Editing a nanobody against the Streptomyces mini-circle protein

The target is the mini-circle protein of Streptomyces, or possibly one domain of it. The site combines nonpolar and charged helix residues with neighboring loops that carry acidic side chains.

Target sequence: MPSGWSPLELLKHLAYVERRWLRWGFLGEEMDERTAWGDDDPESGRWQVREDESPAQIRDLFARECAHSRRIVAAAGLQDRAADTGRFPPPAEPPTLSWILFHVLQEYARHAGHLDVVRELTDGRVGE

Starting nanobody: QVQLVESGGGSVQAGGSLRLSCAASGNISSIRRMGWFRQAPGKEREGVAALNWRDGDTYYADSVKGRFTVSLDNAKNTVYLQMNSLKPEDTALYYCAALFVVLRGGVLDSELYLYWGQGTQVTVSA

This is the structural model for those sequences.
């Protein structure tokens, strides 16, 4: 069962948001749907952390995806179009980086309130 | 999907020359940039040279400018690295790599390249 209160579930989800928009999207890295979505369920909108995944593994995943996104953005211009080999295949014209970044920003903005609530619950629970 | 196969590595004395080849197959029409990278034992992989597939523009690391030349044979889908005036510090495993989008920067940033060959060893004796 997804819980909107788990900071690890949200963090893992955001790692895959980064991957789907920047690696798979902008760079056009060829990947299958499972690699792009991980344990995010696009049909239900639920996010999951598996029992065998540690907090350290998820933090490392997020850090790696974000670092890769930063390298991509630093090497590109806002009006550059994504490759057509990944998330945005023909016949439609691939989006610009600016369009992609607005969608990534939307994901973070939508979840900003979730992070504040989860942080408060985690601080109260972890105390040590 | 793109497959890249390097060849032409070997051993040579300092001051000598070698020519590396990188044959591309598979989804060649998607290739926009090819790069040459190298990695010496215990060191990070570093960019050496790159070539844009469409316009033929070339780029070189400062350490190899004037000594190395990258070129493309479109008929054979093969990128070459001509290495002249070789030095012991050029000793490394050399890789070619491909990128499906041309970016304004990061031309020699290995983290941005998507497909990689297996590498070919170059050894330069003092």

All structures and changes in binding here are computational predictions, not measurements. Numbering runs sequentially along each chain and follows no antibody scheme. Each mutant is made from the best design so far, and its edits are kept only if predicted binding improves.

The starting binder works mainly through CDR3, its third hypervariable loop. Its Val101, Leu103, Leu112 and Leu114 together cover target Phe26, Leu27, Ile72 and Ala75, while its Asp109 pairs with target Arg71 and its Tyr115 hydrogen-bonds to target Glu30.

Introduced into the binder, alanine in place of Glu111 and glycine in place of Leu112 give a severely compromised predicted affinity. The glutamate has a backbone hydrogen bond with target His68, and the leucine rests against target Arg71 and Ile72. The mutant cannot be placed reliably, so lost packing on this helix is only a plausible cause.

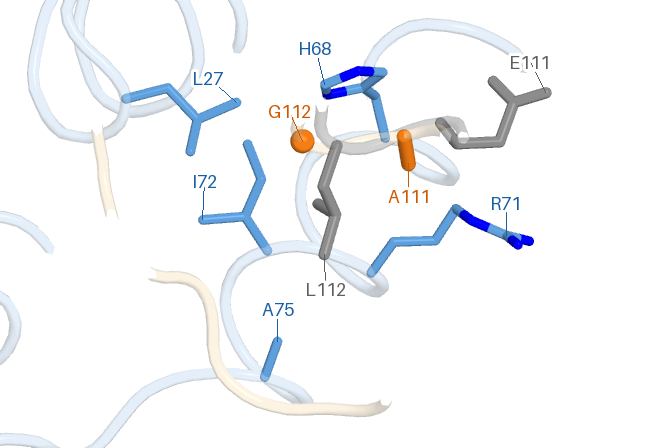
Glycine in place of Leu112 and alanine in place of Glu111, laid onto the earlier pose, with old side chains gray, new ones orange and target residues, including His68, Arg71 and Ile72, blue. Here and below, any dashes link polar atoms that lie close in one sampled model; the text counts only contacts that most of the models share.

Here glycine in place of Leu103, valine in place of Gly106 and glycine in place of Asp109 are examined. Predicted binding is greatly diminished. Packing by the leucine on target Phe26 and Ala75 disappears, as does the salt bridge to target Arg71. The valine gains a backbone hydrogen bond with target Ala75, but binder Arg104 and Gly105 lose theirs, suggesting that the loop has shifted.

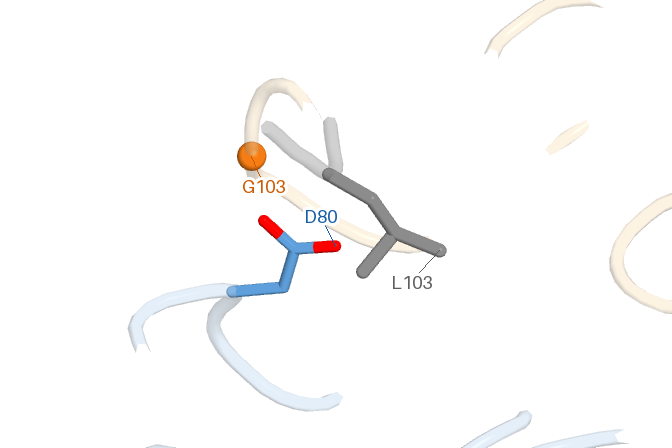
Glycine in place of Leu103 near target Asp80, with the old binder laid onto the new pose.

For modelled binding, glutamate in place of Asp109 with tryptophan in place of Tyr115 is detrimental. The longer acid only grazes target Arg71, losing the salt bridge, and tryptophan keeps neither the hydrogen bond nor the close packing of tyrosine on target Glu30. Either loss could be responsible.

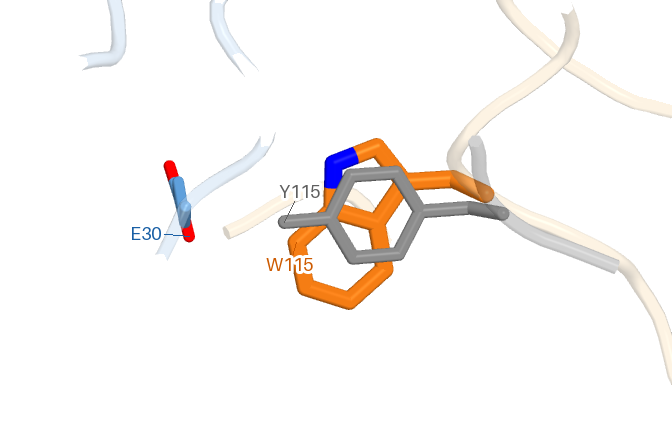
Tryptophan in place of Tyr115, with target Glu30.

Threonine in place of Ile28 likely leaves complex formation unaffected. Neither side chain at this CDR1 position makes lasting contact with the target, which fits the neutral prediction.

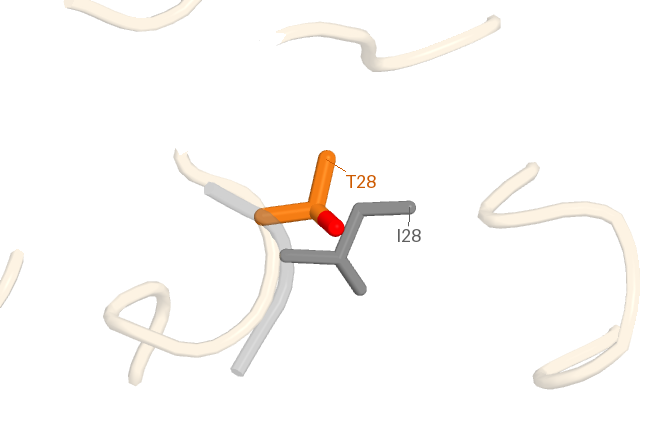
Threonine in place of Ile28, with no target residue near enough to draw.

The mutant with threonine in place of Ser30 and isoleucine in place of Leu114 is predicted to bind about as well. Threonine settles against target Thr85, which serine only brushes, and isoleucine keeps the leucine's contacts with target Leu27 and Glu29. The starting design remains the best so far.

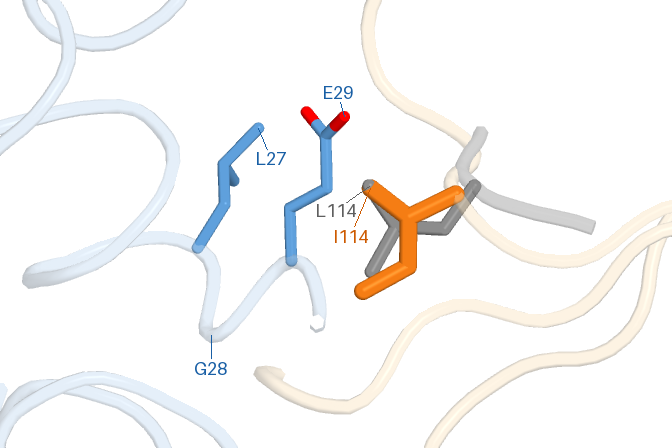
Isoleucine in place of Leu114, with target Leu27, Gly28 and Glu29.

With valine in place of Leu114, the predicted grip on the target tightens, and the edit is kept. Valine lies against the same target Leu27 and Glu29. Elsewhere, binder Ser30 gains a hydrogen bond to target Asp84, binder Gln1 and Tyr115 lose theirs to target Glu30, and binder Leu103 leaves target Phe26. The smaller side chain may seat better than leucine or isoleucine, but these contacts do not clearly explain the gain.

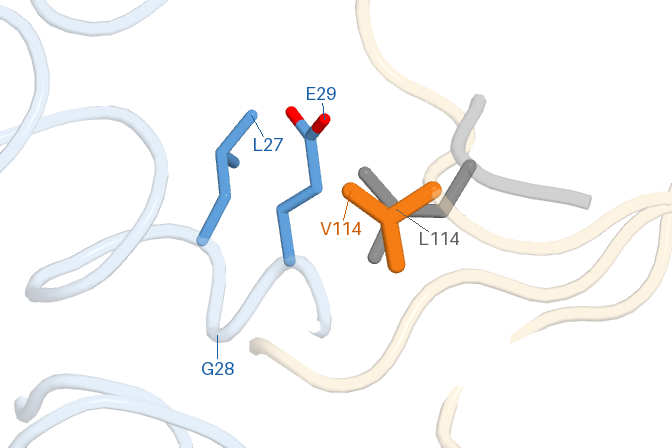
Valine in place of Leu114, with target Leu27, Gly28 and Glu29.

Introduced together, glutamate in place of Leu103 and phenylalanine in place of Gly105 leave computed affinity badly compromised. Beforehand, the leucine touches target Ala75 and Ala76, and the glycine bonds to the backbone of target Ala75. No dependable arrangement emerges for the mutant. A charge on this nonpolar surface, or a bulky ring at such a close approach, could be the obstacle.

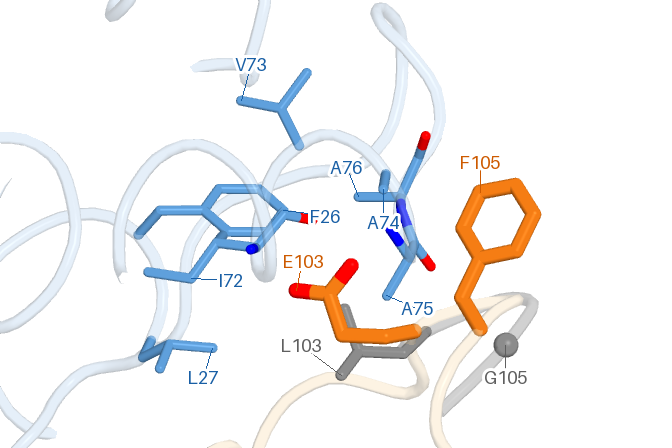
Glutamate in place of Leu103 and phenylalanine in place of Gly105, laid onto the earlier pose near target Phe26, Leu27 and Ile72 through Ala76.

The next mutant carries valine in place of Phe100, asparagine in place of Val102 and asparagine in place of Gly105. Predicted binding is enhanced, and all three edits carry forward. Binder position 100 still rests on target Thr85, and 102 still skims target Asp80. Binder Asn105 keeps the backbone bond with target Ala75, packs against it and adds a hydrogen bond to the backbone of target Ala74. An amide suits exposed backbone, but cannot take sole credit: among other changes, binder Val101 reaches target Ala83 and binder Gln1 regains its bond to target Glu30.

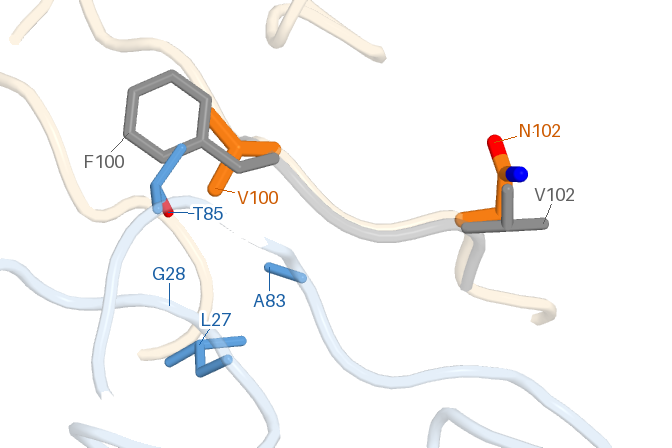
Valine in place of Phe100 and asparagine in place of Val102, with target Leu27, Gly28, Ala83 and Thr85.

For predicted binding, histidine in place of Leu103 is detrimental. Histidine retains contact with target Ala75 and even adds target Ala76. Its polar ring probably matches these methyl groups less well than leucine does, so touching more of the target need not help.

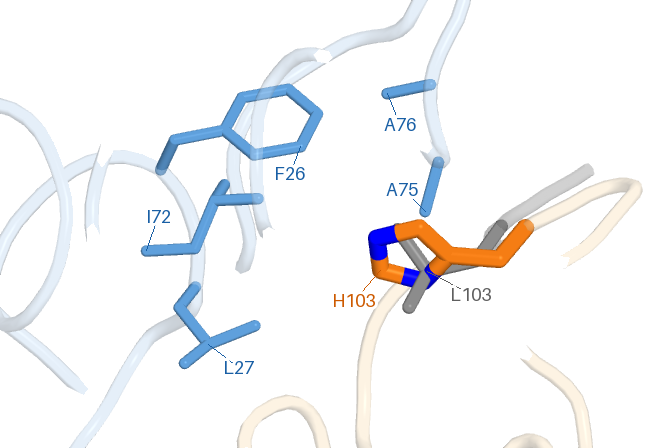
Histidine in place of Leu103, with target Phe26, Leu27, Ile72, Ala75 and Ala76.

Histidine in place of Ser30, glycine in place of Asp109 and histidine in place of Glu111 together likely disfavor complex formation. Binder His30 gains a hydrogen bond to target Asp84, and binder His111 preserves the contacts with target His68 and Arg71. Glycine, however, gives up the salt bridge to that arginine. Removing two acids beside a positive charge may outweigh the new bond.

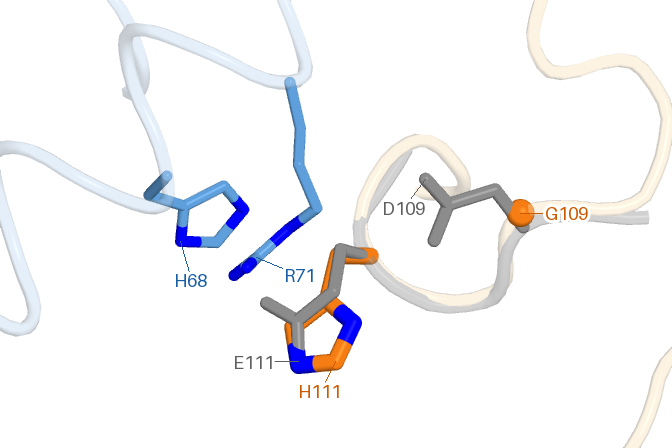
Histidine in place of Glu111 and glycine in place of Asp109, with target His68 and Arg71.

The mutant with lysine in place of Tyr115 is expected to bind about as well. A salt bridge to target Glu30 replaces the tyrosine's hydrogen bond and packing, apparently an even exchange. Tyrosine stays.

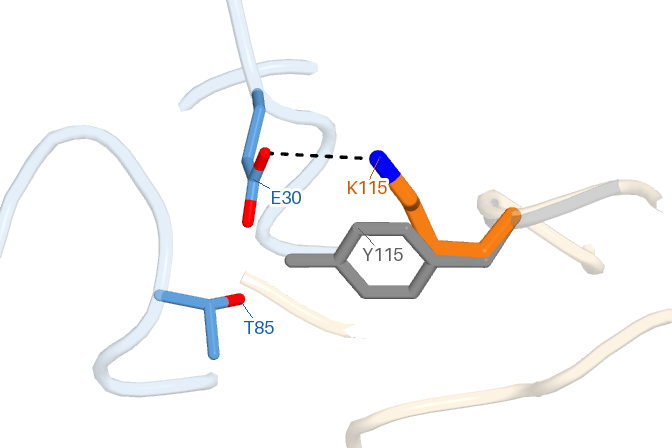
Lysine in place of Tyr115, with target Glu30 and Thr85.

With tyrosine in place of Asn27, lysine in place of Arg104 and glutamate in place of Asp109, the modelled grip neither tightens nor loosens. Tyrosine turns a glancing contact into packing on target Asp84 and Thr85, with a hydrogen bond to the former. Lysine loses the salt bridge to target Asp80. Binder position 109 loses its bridge to target Arg71, but binder Glu111 forms one instead, so gains and losses seem to cancel.

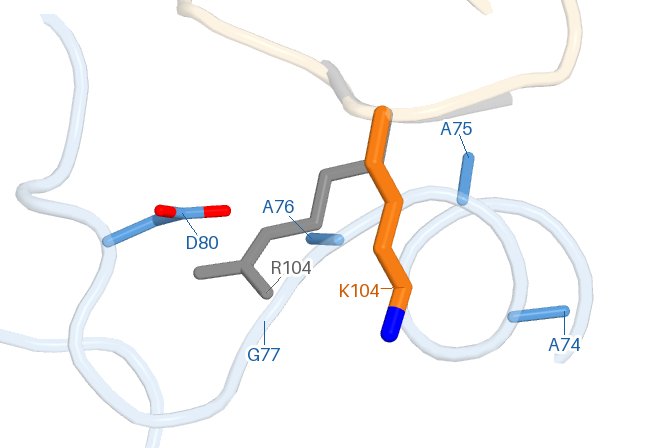
Lysine in place of Arg104, with target Ala74 through Gly77 and Asp80.

Introduced into the binder, valine in place of Leu99 and phenylalanine in place of Val107 give an improved predicted affinity, and both are kept. Neither position touches the target consistently, before or after, though binder Val100 now reaches target Gly28. An effect on loop shape is possible, but the contacts leave the gain largely unexplained.

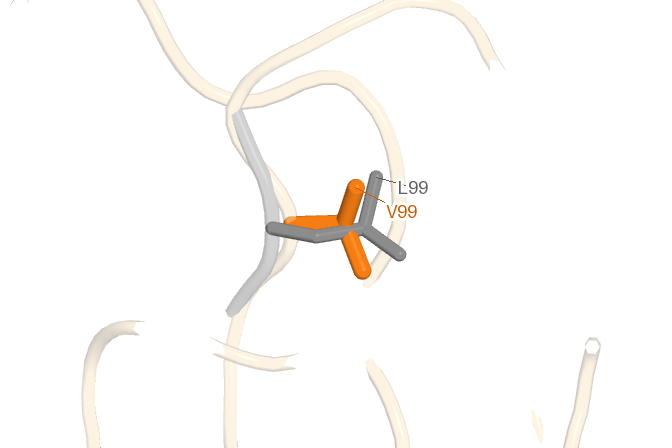
Valine in place of Leu99, with no target residue near enough to draw.

Here threonine in place of Ser30, leucine in place of Glu111 and arginine in place of Leu112 are examined. Computed binding is sharply diminished. Threonine again meets target Thr85, as it does in an earlier, neutral mutant. Binder position 111 loses a hydrogen bond to target His68 and the salt bridge it now has with target Arg71. The new arginine bonds to the backbone of target Arg71 but abandons target Leu27 and Ile72. Both charge pairing and nonpolar fit appear to suffer.

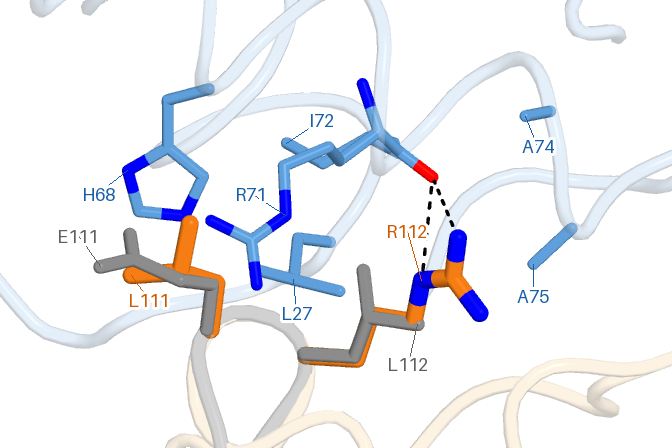
Arginine in place of Leu112 and leucine in place of Glu111, with target Leu27, His68, Arg71, Ile72 and Ala75.

For predicted binding, the combination of valine in place of Leu103, glutamine in place of Arg104 and leucine in place of Tyr115 is detrimental. Valine still meets target Ala75, but glutamine reduces the salt bridge with target Asp80 to a hydrogen bond and no longer lies along target Ala76 and Gly77. Leucine loses target Glu30. Poorer pairing with both acids is a reasonable explanation.

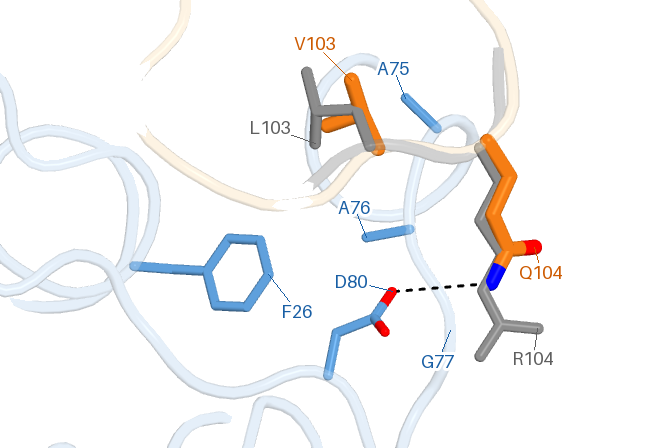
Glutamine in place of Arg104 and valine in place of Leu103, with target Phe26, Ala75 through Gly77 and Asp80.

Lysine in place of Arg104 with tyrosine in place of Leu112 likely disfavors complex formation strongly. Lysine again loses target Asp80, while tyrosine leaves target Leu27 and Ile72 for target Ala75 and a bond to the backbone of target Arg71. Since the lysine also occurs in a neutral mutant, suspicion falls on the bulky tyrosine, though its effect is not isolated.

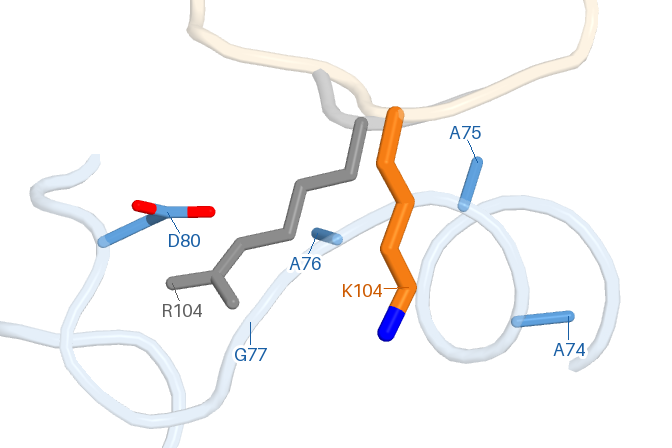
Lysine in place of Arg104, with target Ala74 through Gly77 and Asp80.

The mutant with arginine in place of Asn102 and glutamate in place of Asp109 is predicted to bind about as well, and is not kept. Like asparagine, arginine only skims target Asp80, forming no salt bridge. Binder Asp109 is by now only in marginal contact with target Arg71, so there is probably little to lose there.

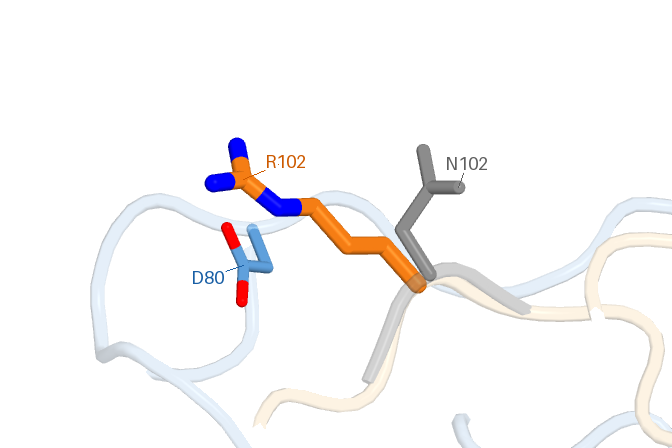
Arginine in place of Asn102, with target Asp80.

The best design overall carries Val99, Val100, Asn102, Asn105, Phe107 and Val114. It is predicted to bind far better than the start, with a confidently modelled interface.

Final nanobody: QVQLVESGGGSVQAGGSLRLSCAASGNISSIRRMGWFRQAPGKEREGVAALNWRDGDTYYADSVKGRFTVSLDNAKNTVYLQMNSLKPEDTALYYCAAVVVNLRNGFLDSELYVYWGQGTQVTVSA

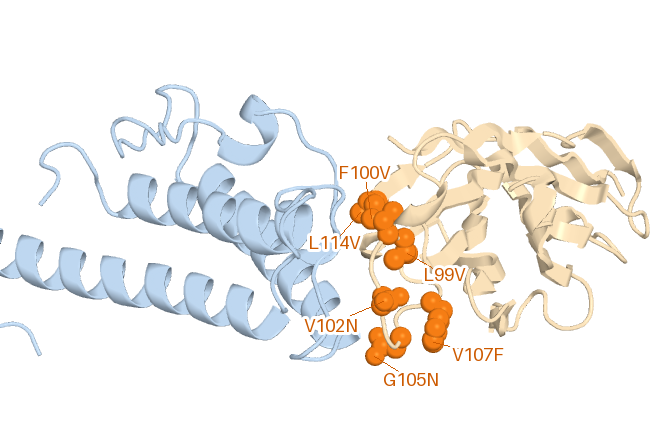
The whole final complex, with the target pale blue, the binder pale orange and side chains that differ from the start as orange spheres.

The predictions favor a CDR3 that covers the target's nonpolar patch with modest aliphatic side chains: Val101 on target Phe26 and Leu27, Leu103 on target Ala75, Leu112 on target Leu27 and Ile72, and Val114 on target Leu27 and Glu29. Single edits support valine over leucine at binder position 114 and leucine over histidine at 103. The other retained edits are supported only in groups.

Around that patch, they favor polar partners on the binder: Glu111 for target His68 and Arg71, Arg104 for target Asp80 and the backbone of target Ala75, Asn105 for the backbone of target Ala74, and tyrosine or lysine at 115 for target Glu30. Mostly on the evidence of combined edits, they disfavor a binder with glycine or polar residues at 103, glycine or large side chains at 112, tryptophan or leucine at 115, or fewer acids facing target Arg71.